# Fitting a nanobody into the pocket of dihydrofolate reductase

This site asks a binder to fill a largely nonpolar pocket while also accommodating the polar backbone and charged side chains around it. The target is dihydrofolate reductase from an unclassified Candidatus Epulonipiscium, and the binder is a nanobody. All structures and binding outcomes here are computed, and none is measured.

Target sequence: MINMIVAVSKNNQIGANNALPWNIKEDMKFFRTKTMGKTVIMGRKTYESIGKALPNRKNVILTTNKDLKVDGAIVVTSIEEAIKIAKEDDTFIIGGGEIYNLFMPHAEQLFITQVDTDILGDTTFPEYKDKFRCIEIVDKTDNAQKFNYKFSTWVRI

Starting nanobody: QVQLVESGGGSVQAGGSLRLSCAASGRTSSIVLMAWFRQAPGKERENVAVISWSTGSTYYAESVKGRFTISRDNAKNTVYLQMNSLKPEDTAVYYCAAILWFGLDGLEADLYAYWGQGTQVTVSS

In silico complex, binder last:
Amino acid sequence: MINMIVAVSKNNQIGANNALPWNIKEDMKFFRTKTMGKTVIMGRKTYESIGKALPNRKNVILTTNKDLKVDGAIVVTSIEEAIKIAKEDDTFIIGGGEIYNLFMPHAEQLFITQVDTDILGDTTFPEYKDKFRCIEIVDKTDNAQKFNYKFSTWVRI
Amino acid sequence: QVQLVESGGGSVQAGGSLRLSCAASGRTSSIVLMAWFRQAPGKERENVAVISWSTGSTYYAESVKGRFTISRDNAKNTVYLQMNSLKPEDTAVYYCAAILWFGLDGLEADLYAYWGQGTQVTVSS
Repeated sequence: MINMIVAVSKNNQIGANNALPWNIKEDMKFFRTKTMGKTVIMGRKTYESIGKALPNRKNVILTTNKDLKVDGAIVVTSIEEAIKIAKEDDTFIIGGGEIYNLFMPHAEQLFITQVDTDILGDTTFPEYKDKFRCIEIVDKTDNAQKFNYKFSTWVRI
Repeated sequence: QVQLVESGGGSVQAGGSLRLSCAASGRTSSIVLMAWFRQAPGKERENVAVISWSTGSTYYAESVKGRFTISRDNAKNTVYLQMNSLKPEDTAVYYCAAILWFGLDGLEADLYAYWGQGTQVTVSS
């Protein structure tokens, strides 16, 4: 099953990582809990931001750079190669914007954290509401930072 | 692609104070979290404190709450650890670390890719 996991601002913006509020430990464990022991697929820029292969997960980097080698990761140069790997086990697309765009037609579920903030990112997460039905919404308040946020789960129609 | 340099370590008697600094350079605009970890001889590296770069929200390990304060100066790309009421059990190498991607838990050392070289803190009885 191909899943996407993303945090966005009010205007569906991504890529402003240092501007998004840091949630306290319980909410931040959501990413780890969903992806632990699974496959994660990311673009080169997301890998460079993380700075290493994520432990205890199968890491796949989708890039046009045929010469890239990363210890602890599988590097692929086409979406077809990435999809082949994604069909082997539960898979989470973790960004960035170009990778979300490429995988939107293939995703079965979306896990979206929507932070109630006007902070602008570098790019927009692809439109999804006409193709996915929301099956769960959890409203939360970060008491330390006084932000509201929603966690929502979406399934392809 | 962030470089971290600690300073301010040294020797102090129990009950004393030290202030550690960690200067960041490189892709500093991408920093999401800064943290201090420490490692005593024969022990695993453990989290001491975490600070959110954008909001200033903080987390402290239980063993240091009320004694240590993490702070930041975004203009200088620097994070500080003010350590008061030091105990011999605070003796360790202290490491500065950074996360540049919002999806990572800041409490687990193996999720940090960017580390300083460490600075020794020794607290004598």

Numbering is sequential along each chain rather than by an antibody scheme, and mutations always refer to the binder. At the start, its CDR3 loop places Trp101 against target Phe31, Thr46, Ser49, Ile50 and Ile94, while CDR1 and CDR2 meet the target around Asn17 to Pro21.

## 1. Ser54→Gly + Phe102→Tyr + Leu107→Gly

Introduced into this binder, these mutations are predicted to be about neutral for binding. Tyr102 keeps the contact with target Ala7, trades Asn17 for Leu20 and Trp22, and hydrogen-bonds to Asp27. The glycines give up packing on target Ala19 and Lys25, so gains and losses may cancel. The starting design stays.

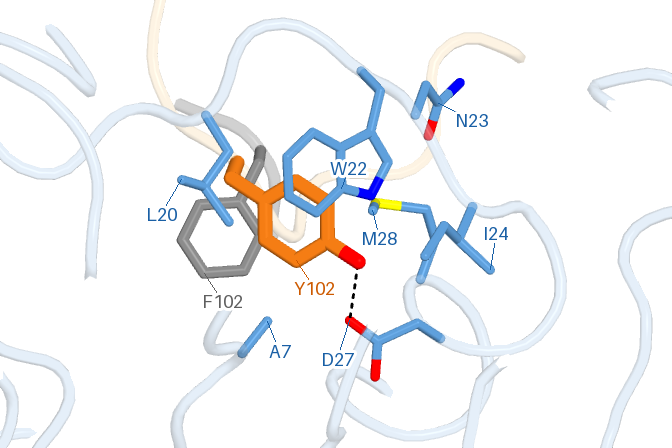
Phe102→Tyr near target Ala7, Leu20, Trp22 and Asp27, with the old side chain gray, the new one orange and target residues blue. Each close-up shows one of several predicted models, with close polar atoms joined by dashes; some don't hold up in repeat predictions, and the text doesn't count them.

## 2. Thr55→Phe + Phe102→Met

The modelled interaction between the target and this variant suffers. In CDR2, Phe55 keeps target Pro21 but loses Gln145. Met102 touches Leu20 in place of the target's Ala7 and Asn17, perhaps because a flexible chain fills this space less well than a ring. Neither mutation is kept.

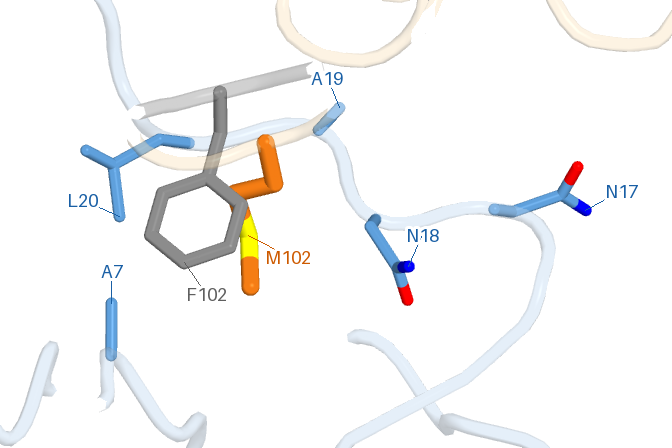
Phe102→Met beside target Ala7, Asn17 and Leu20.

## 3. Leu100→Trp + Ala113→Val

Relative to the best design so far, this pair sharply lowers predicted affinity, and no reliable binding pose emerges. Leu100 originally grazes target Ser49, and Ala113 lies against target Gly51 and Lys52. Both replacements add bulk, so crowding is plausible, though unconfirmed.

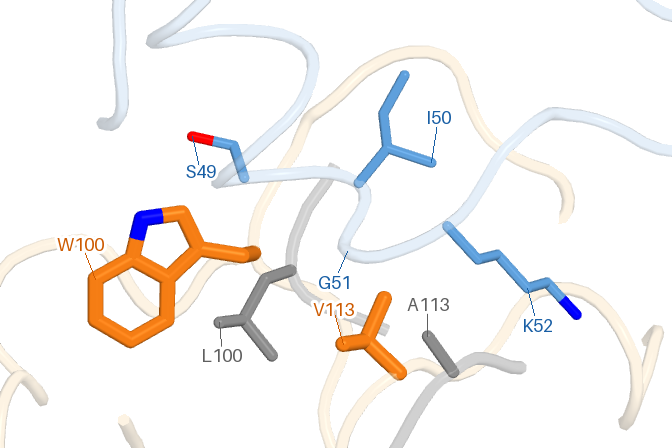
Leu100→Trp and Ala113→Val along target Ser49 to Lys52.

## 4. Trp101→Tyr + Leu104→Asp + Gly106→Leu

These mutations are a major setback for predicted binding, leaving the binder's placement uncertain. Tyr101 would bring a hydroxyl into the mostly nonpolar pocket, and Asp104 a charge where leucine packs on target Leu54. Either could be costly to strip of water. Gly106 has no lasting contact to lose, but leucine may restrict the loop.

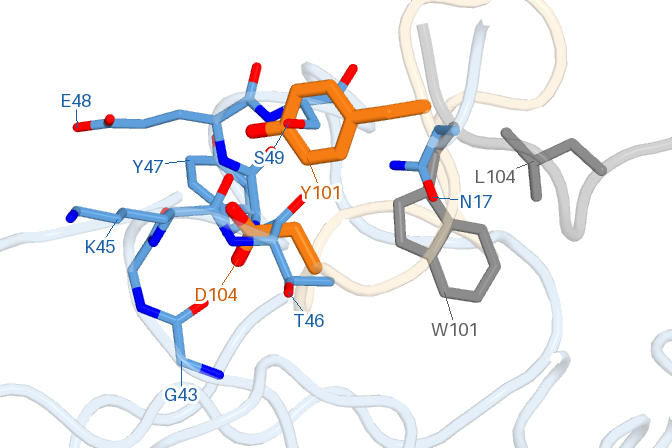
Trp101→Tyr and Leu104→Asp, with the variant laid onto the earlier design's pose, near target Asn17 and Gly43 to Ser49.

## 5. Trp101→Phe + Phe102→Tyr + Gly103→Met

The computed interaction with the target benefits. Phe101 retains the tryptophan's contacts except target Ser49. Tyr102 packs on target Ala7 and Leu20 and hydrogen-bonds to the Ala7 backbone. Where Gly103 only brushes target Phe31, Met103 packs against Ile5, Phe31 and Ile94. Binder Asp105 also gains a salt bridge to target Arg32.

The smaller ring and added methionine may fill the pocket better together, although their effects are not separated. This becomes the best design so far.

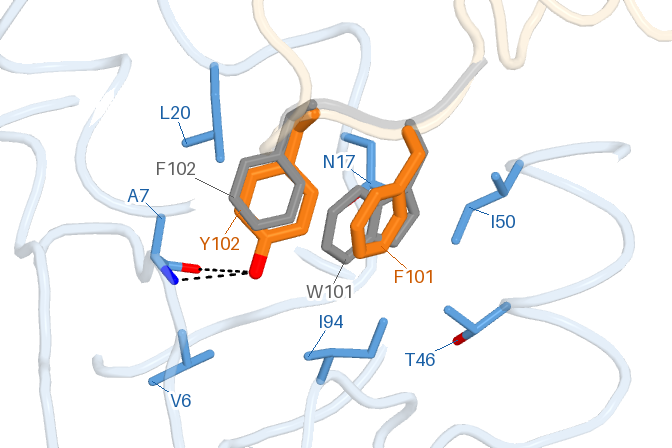
Trp101→Phe and Phe102→Tyr among target Ala7, Leu20, Thr46, Ile50 and Ile94.

## 6. Phe101→Trp + Met103→Gly + Asp105→Ser

Against the best design so far, these mutations greatly lower predicted affinity. Trp101 regains target Ser49, but Gly103 gives up the methionine's packing and Ser105 loses the salt bridge to target Arg32. Binder Leu100 also slips off Ser49. Tyr102 is still present, which suggests that it cannot sustain the previous gain alone.

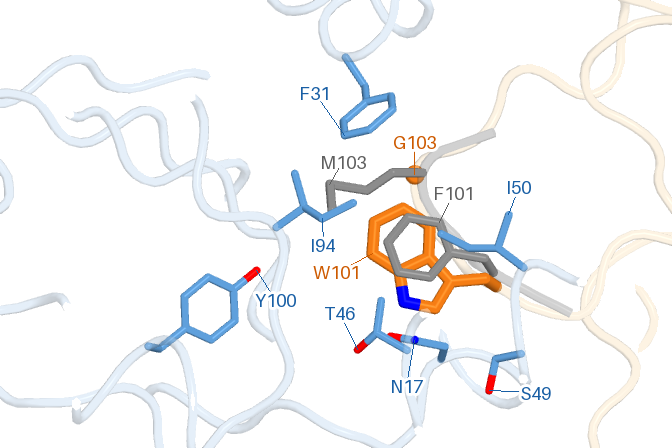
Phe101→Trp and Met103→Gly near target Phe31, Thr46, Ile50 and Ile94.

## 7. Ser52→Ile + Leu111→Glu

Introduced into this binder, the pair improves predicted binding. Glu111 keeps the leucine's contact with target Pro55 and adds salt bridges to target Arg32 and Arg57, a natural match for a carboxylate. Binder Asp110 now pairs with Arg32 too, while binder Asp105 and Glu108 lose their bridges to it.

Ser52 only skims target Trp22, and Ile52 makes no persistent contact, so the glutamate is the likelier contributor. Both mutations are carried forward.

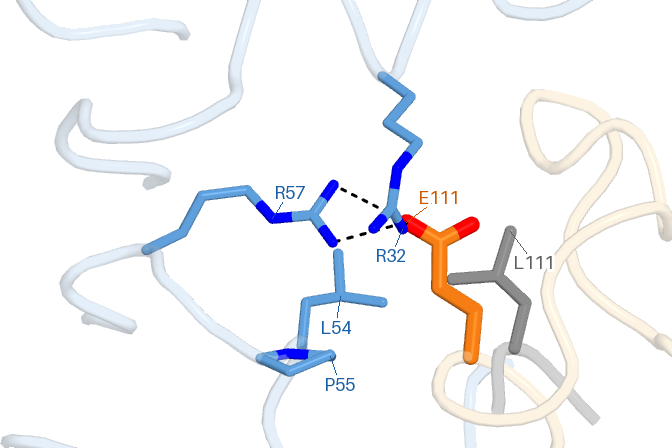
Leu111→Glu beside target Arg32, Pro55 and Arg57.

## 8. Leu104→Asp + Asp110→Gly + Tyr114→Thr

The predicted interaction suffers badly, with no dependable pose. Before mutation, Leu104 packs on target Phe31 and Leu54, Asp110 pairs with target Arg32, and Tyr114 hydrogen-bonds to the backbone of target Glu48. All are put at risk together. As in variant 4, a charge at 104 probably suits its nonpolar neighbours poorly.

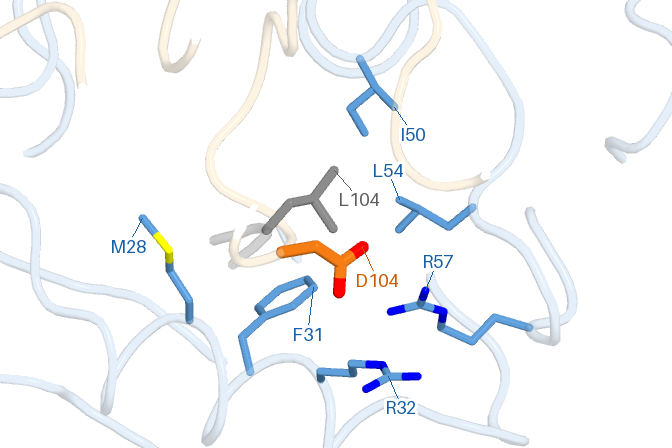
Leu104→Asp among target Phe31, Ile50 and Leu54.

## 9. Ile31→Leu + Ser54→Lys

With the best design so far as the baseline, this pair cuts predicted affinity steeply. Leu31, in CDR1, loses a faint contact with target Asn18, while Lys54, like the serine, only grazes target Asn18 and Leu20. These small changes hardly explain the result. However, binder Phe101, Tyr102 and Met103 lose target Phe31, Ala7 and Ile5 respectively, suggesting that CDR3 is unseated indirectly.

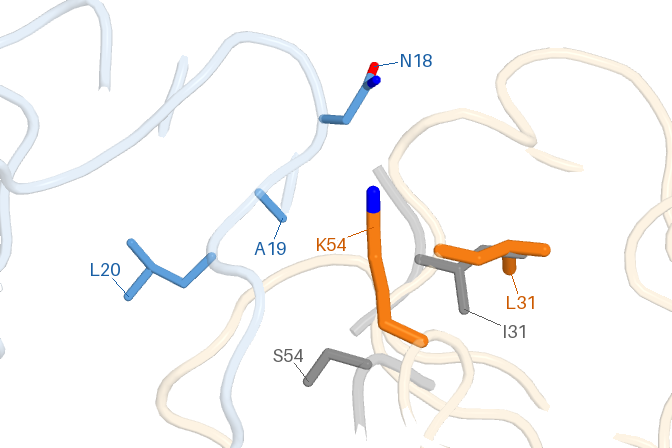
Ile31→Leu and Ser54→Lys near target Asn18, Ala19 and Leu20.

## 10. Val32→His + Leu104→Phe

These mutations are a large setback for modelled binding, and the complex has no trustworthy pose. Val32 lightly touches target Asn17 and Asn18, and Leu104 fits against target Phe31 and Leu54. Phenylalanine stays nonpolar but may be too bulky there; the histidine could equally be responsible.

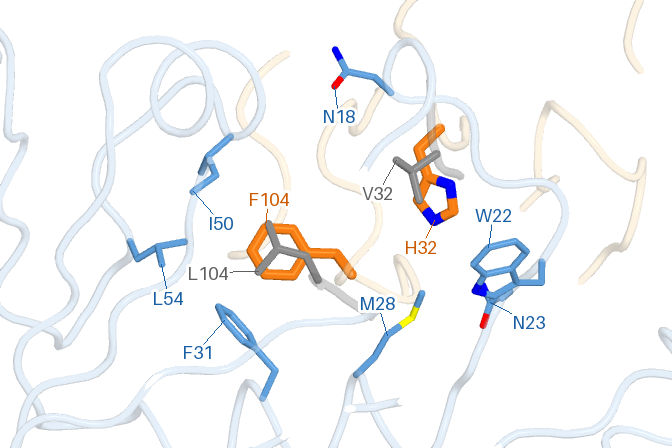
Val32→His and Leu104→Phe with target Asn18, Phe31, Ile50 and Leu54.

## 11. Phe101→Leu + Ala113→Trp

The computed interaction with this variant suffers severely, and its pose is unresolved. Leu101 removes the flat ring that spans the pocket from target Phe31 to Ile94. Trp113 puts a large group where alanine lies close to target Gly51 and Lys52, echoing the possible crowding in variant 3.

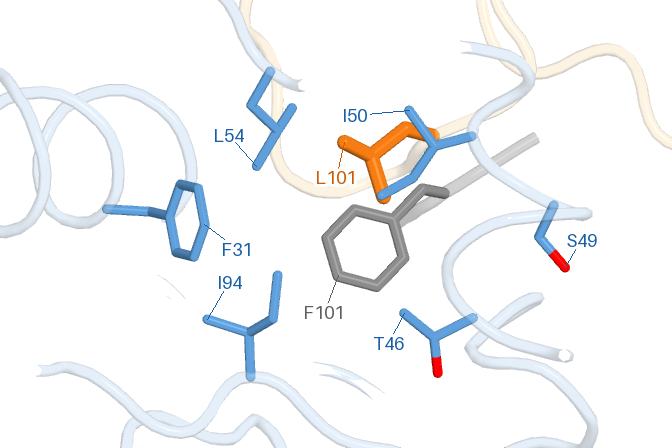
Phe101→Leu among target Phe31, Thr46, Ile50 and Ile94.

## 12. Leu100→Asn + Phe101→Tyr

Compared with the best design so far, this pair lowers predicted affinity drastically and yields no convincing pose. Asn100 replaces the leucine resting on target Ser49, and Tyr101 adds a hydroxyl to the ring in the pocket. An unsatisfied buried hydroxyl would also fit variant 4, but neither variant tests it alone.

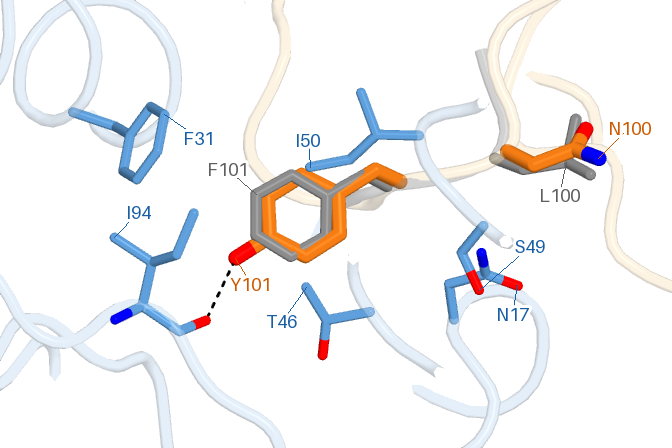
Leu100→Asn and Phe101→Tyr near target Thr46, Ser49, Ile50 and Ile94.

## 13. Gly106→Pro + Tyr114→Trp

Introduced into this binder, these mutations are a predicted improvement. Pro106 packs on target Met28, where glycine has no steady contact, and may stiffen the loop. Trp114 trades the hydrogen bond to target Glu48 for broader packing across Ser49, Ile50 and Gly51.

Binder Asp105 now packs on target Arg32, Glu108 regains its salt bridge there, and Tyr112 forms a backbone hydrogen bond to target Lys52. These gains apparently outweigh binder Phe101 leaving target Phe31 and binder Leu107 leaving Met28. Both mutations are carried forward.

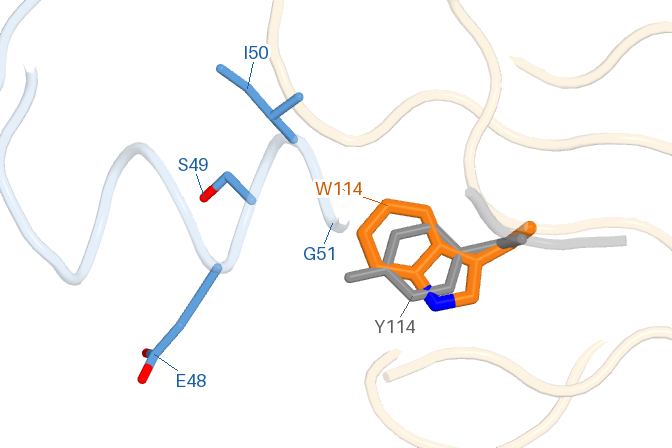
Tyr114→Trp along target Glu48 to Gly51.

## 14. Phe101→Val + Glu108→Pro

The modelled interaction suffers heavily, and no credible pose remains. Valine is probably too short to reproduce the ring's packing on target Thr46, Ser49, Ile50 and Ile94. Pro108 removes a charge partner of target Arg32 and also constrains the backbone.

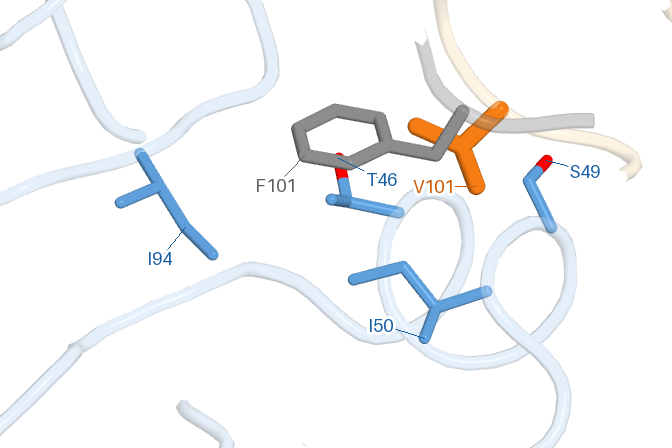
Phe101→Val among target Thr46, Ser49, Ile50 and Ile94.

## 15. Leu100→Ile + Tyr112→Trp

Against the best design so far, this pair lowers predicted affinity by a wide margin. Yet Ile100 still packs on target Ser49, and Trp112 keeps the backbone bond to target Lys52. Elsewhere, binder Arg27 gains a hydrogen bond to Ser49 and binder Leu104 loses target Phe31. The contacts do not account for so large a drop.

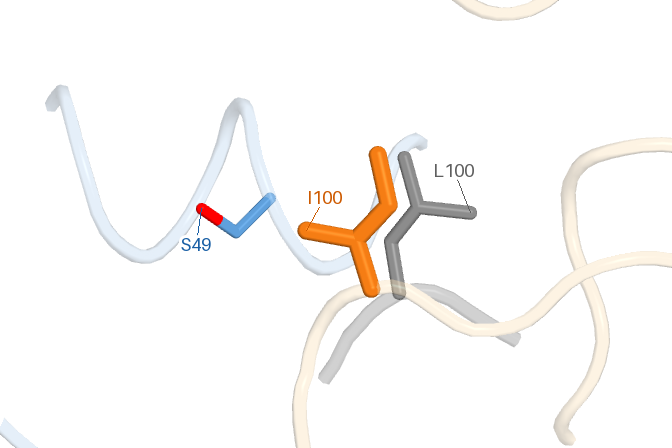
Leu100→Ile next to target Ser49.

## 16. Ser54→Leu + Leu104→Asn

These mutations are a setback for predicted binding. The binder's Leu54 still packs on target Ala19 but cannot make the serine's hydrogen bond to the Leu20 backbone. Asn104 only brushes target Phe31 and Leu54, where leucine packs. Binder Tyr59 gains target Lys25, while binder Tyr112 loses its bond to target Lys52. Neither mutation is kept.

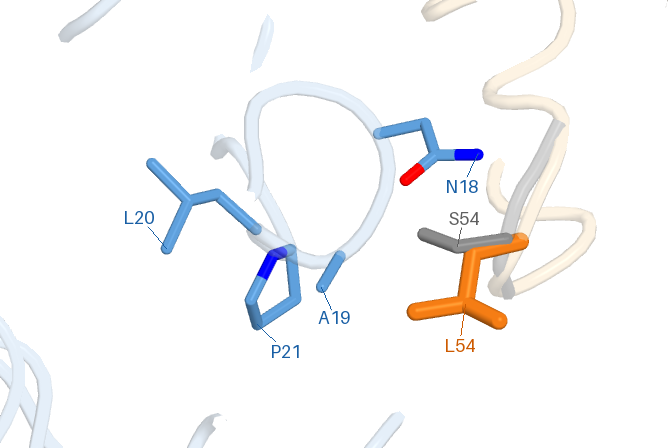
Ser54→Leu beside target Asn18 to Pro21.

## The resulting design

Variant 13 is the best overall and is predicted to bind far better than the start, with a confidently modelled interface. It carries Ser52→Ile + Trp101→Phe + Phe102→Tyr + Gly103→Met + Gly106→Pro + Leu111→Glu + Tyr114→Trp.

Final sequence: QVQLVESGGGSVQAGGSLRLSCAASGRTSSIVLMAWFRQAPGKERENVAVIIWSTGSTYYAESVKGRFTISRDNAKNTVYLQMNSLKPEDTAVYYCAAILFYMLDPLEADEYAWWGQGTQVTVSS

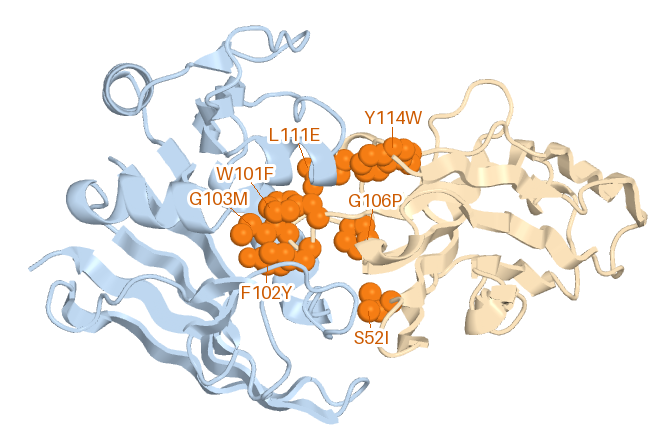
The final complex, with the target pale blue, the binder pale orange and side chains that differ from the start as orange spheres.

## What the target wants

The predictions favor a CDR3 that fills the pocket with closely fitted, mostly nonpolar side chains. Binder Phe101 sits against target Thr46, Ile50 and Ile94, Met103 reaches target Ile5 and Phe31, and Leu104 covers target Phe31 and Leu54. Tyr102 supplies a ring and a hydrogen bond to the backbone of target Ala7.

Around the pocket, they favor acidic residues at binder positions 108, 110 and 111, facing target Arg32 and, for 111, Arg57. Proline at 106 suits target Met28, and a broad ring at 114 suits target Ser49 to Gly51. In CDR2, small polar Ser54 and Thr55 hydrogen-bond to target Leu20 and Gln145.

The predictions discourage tyrosine or aliphatic residues at binder position 101, polar or bulkier residues at 104, anything larger at 54 or 113, and replacing Leu100. Because every variant combines mutations, these preferences are inferences rather than isolated effects.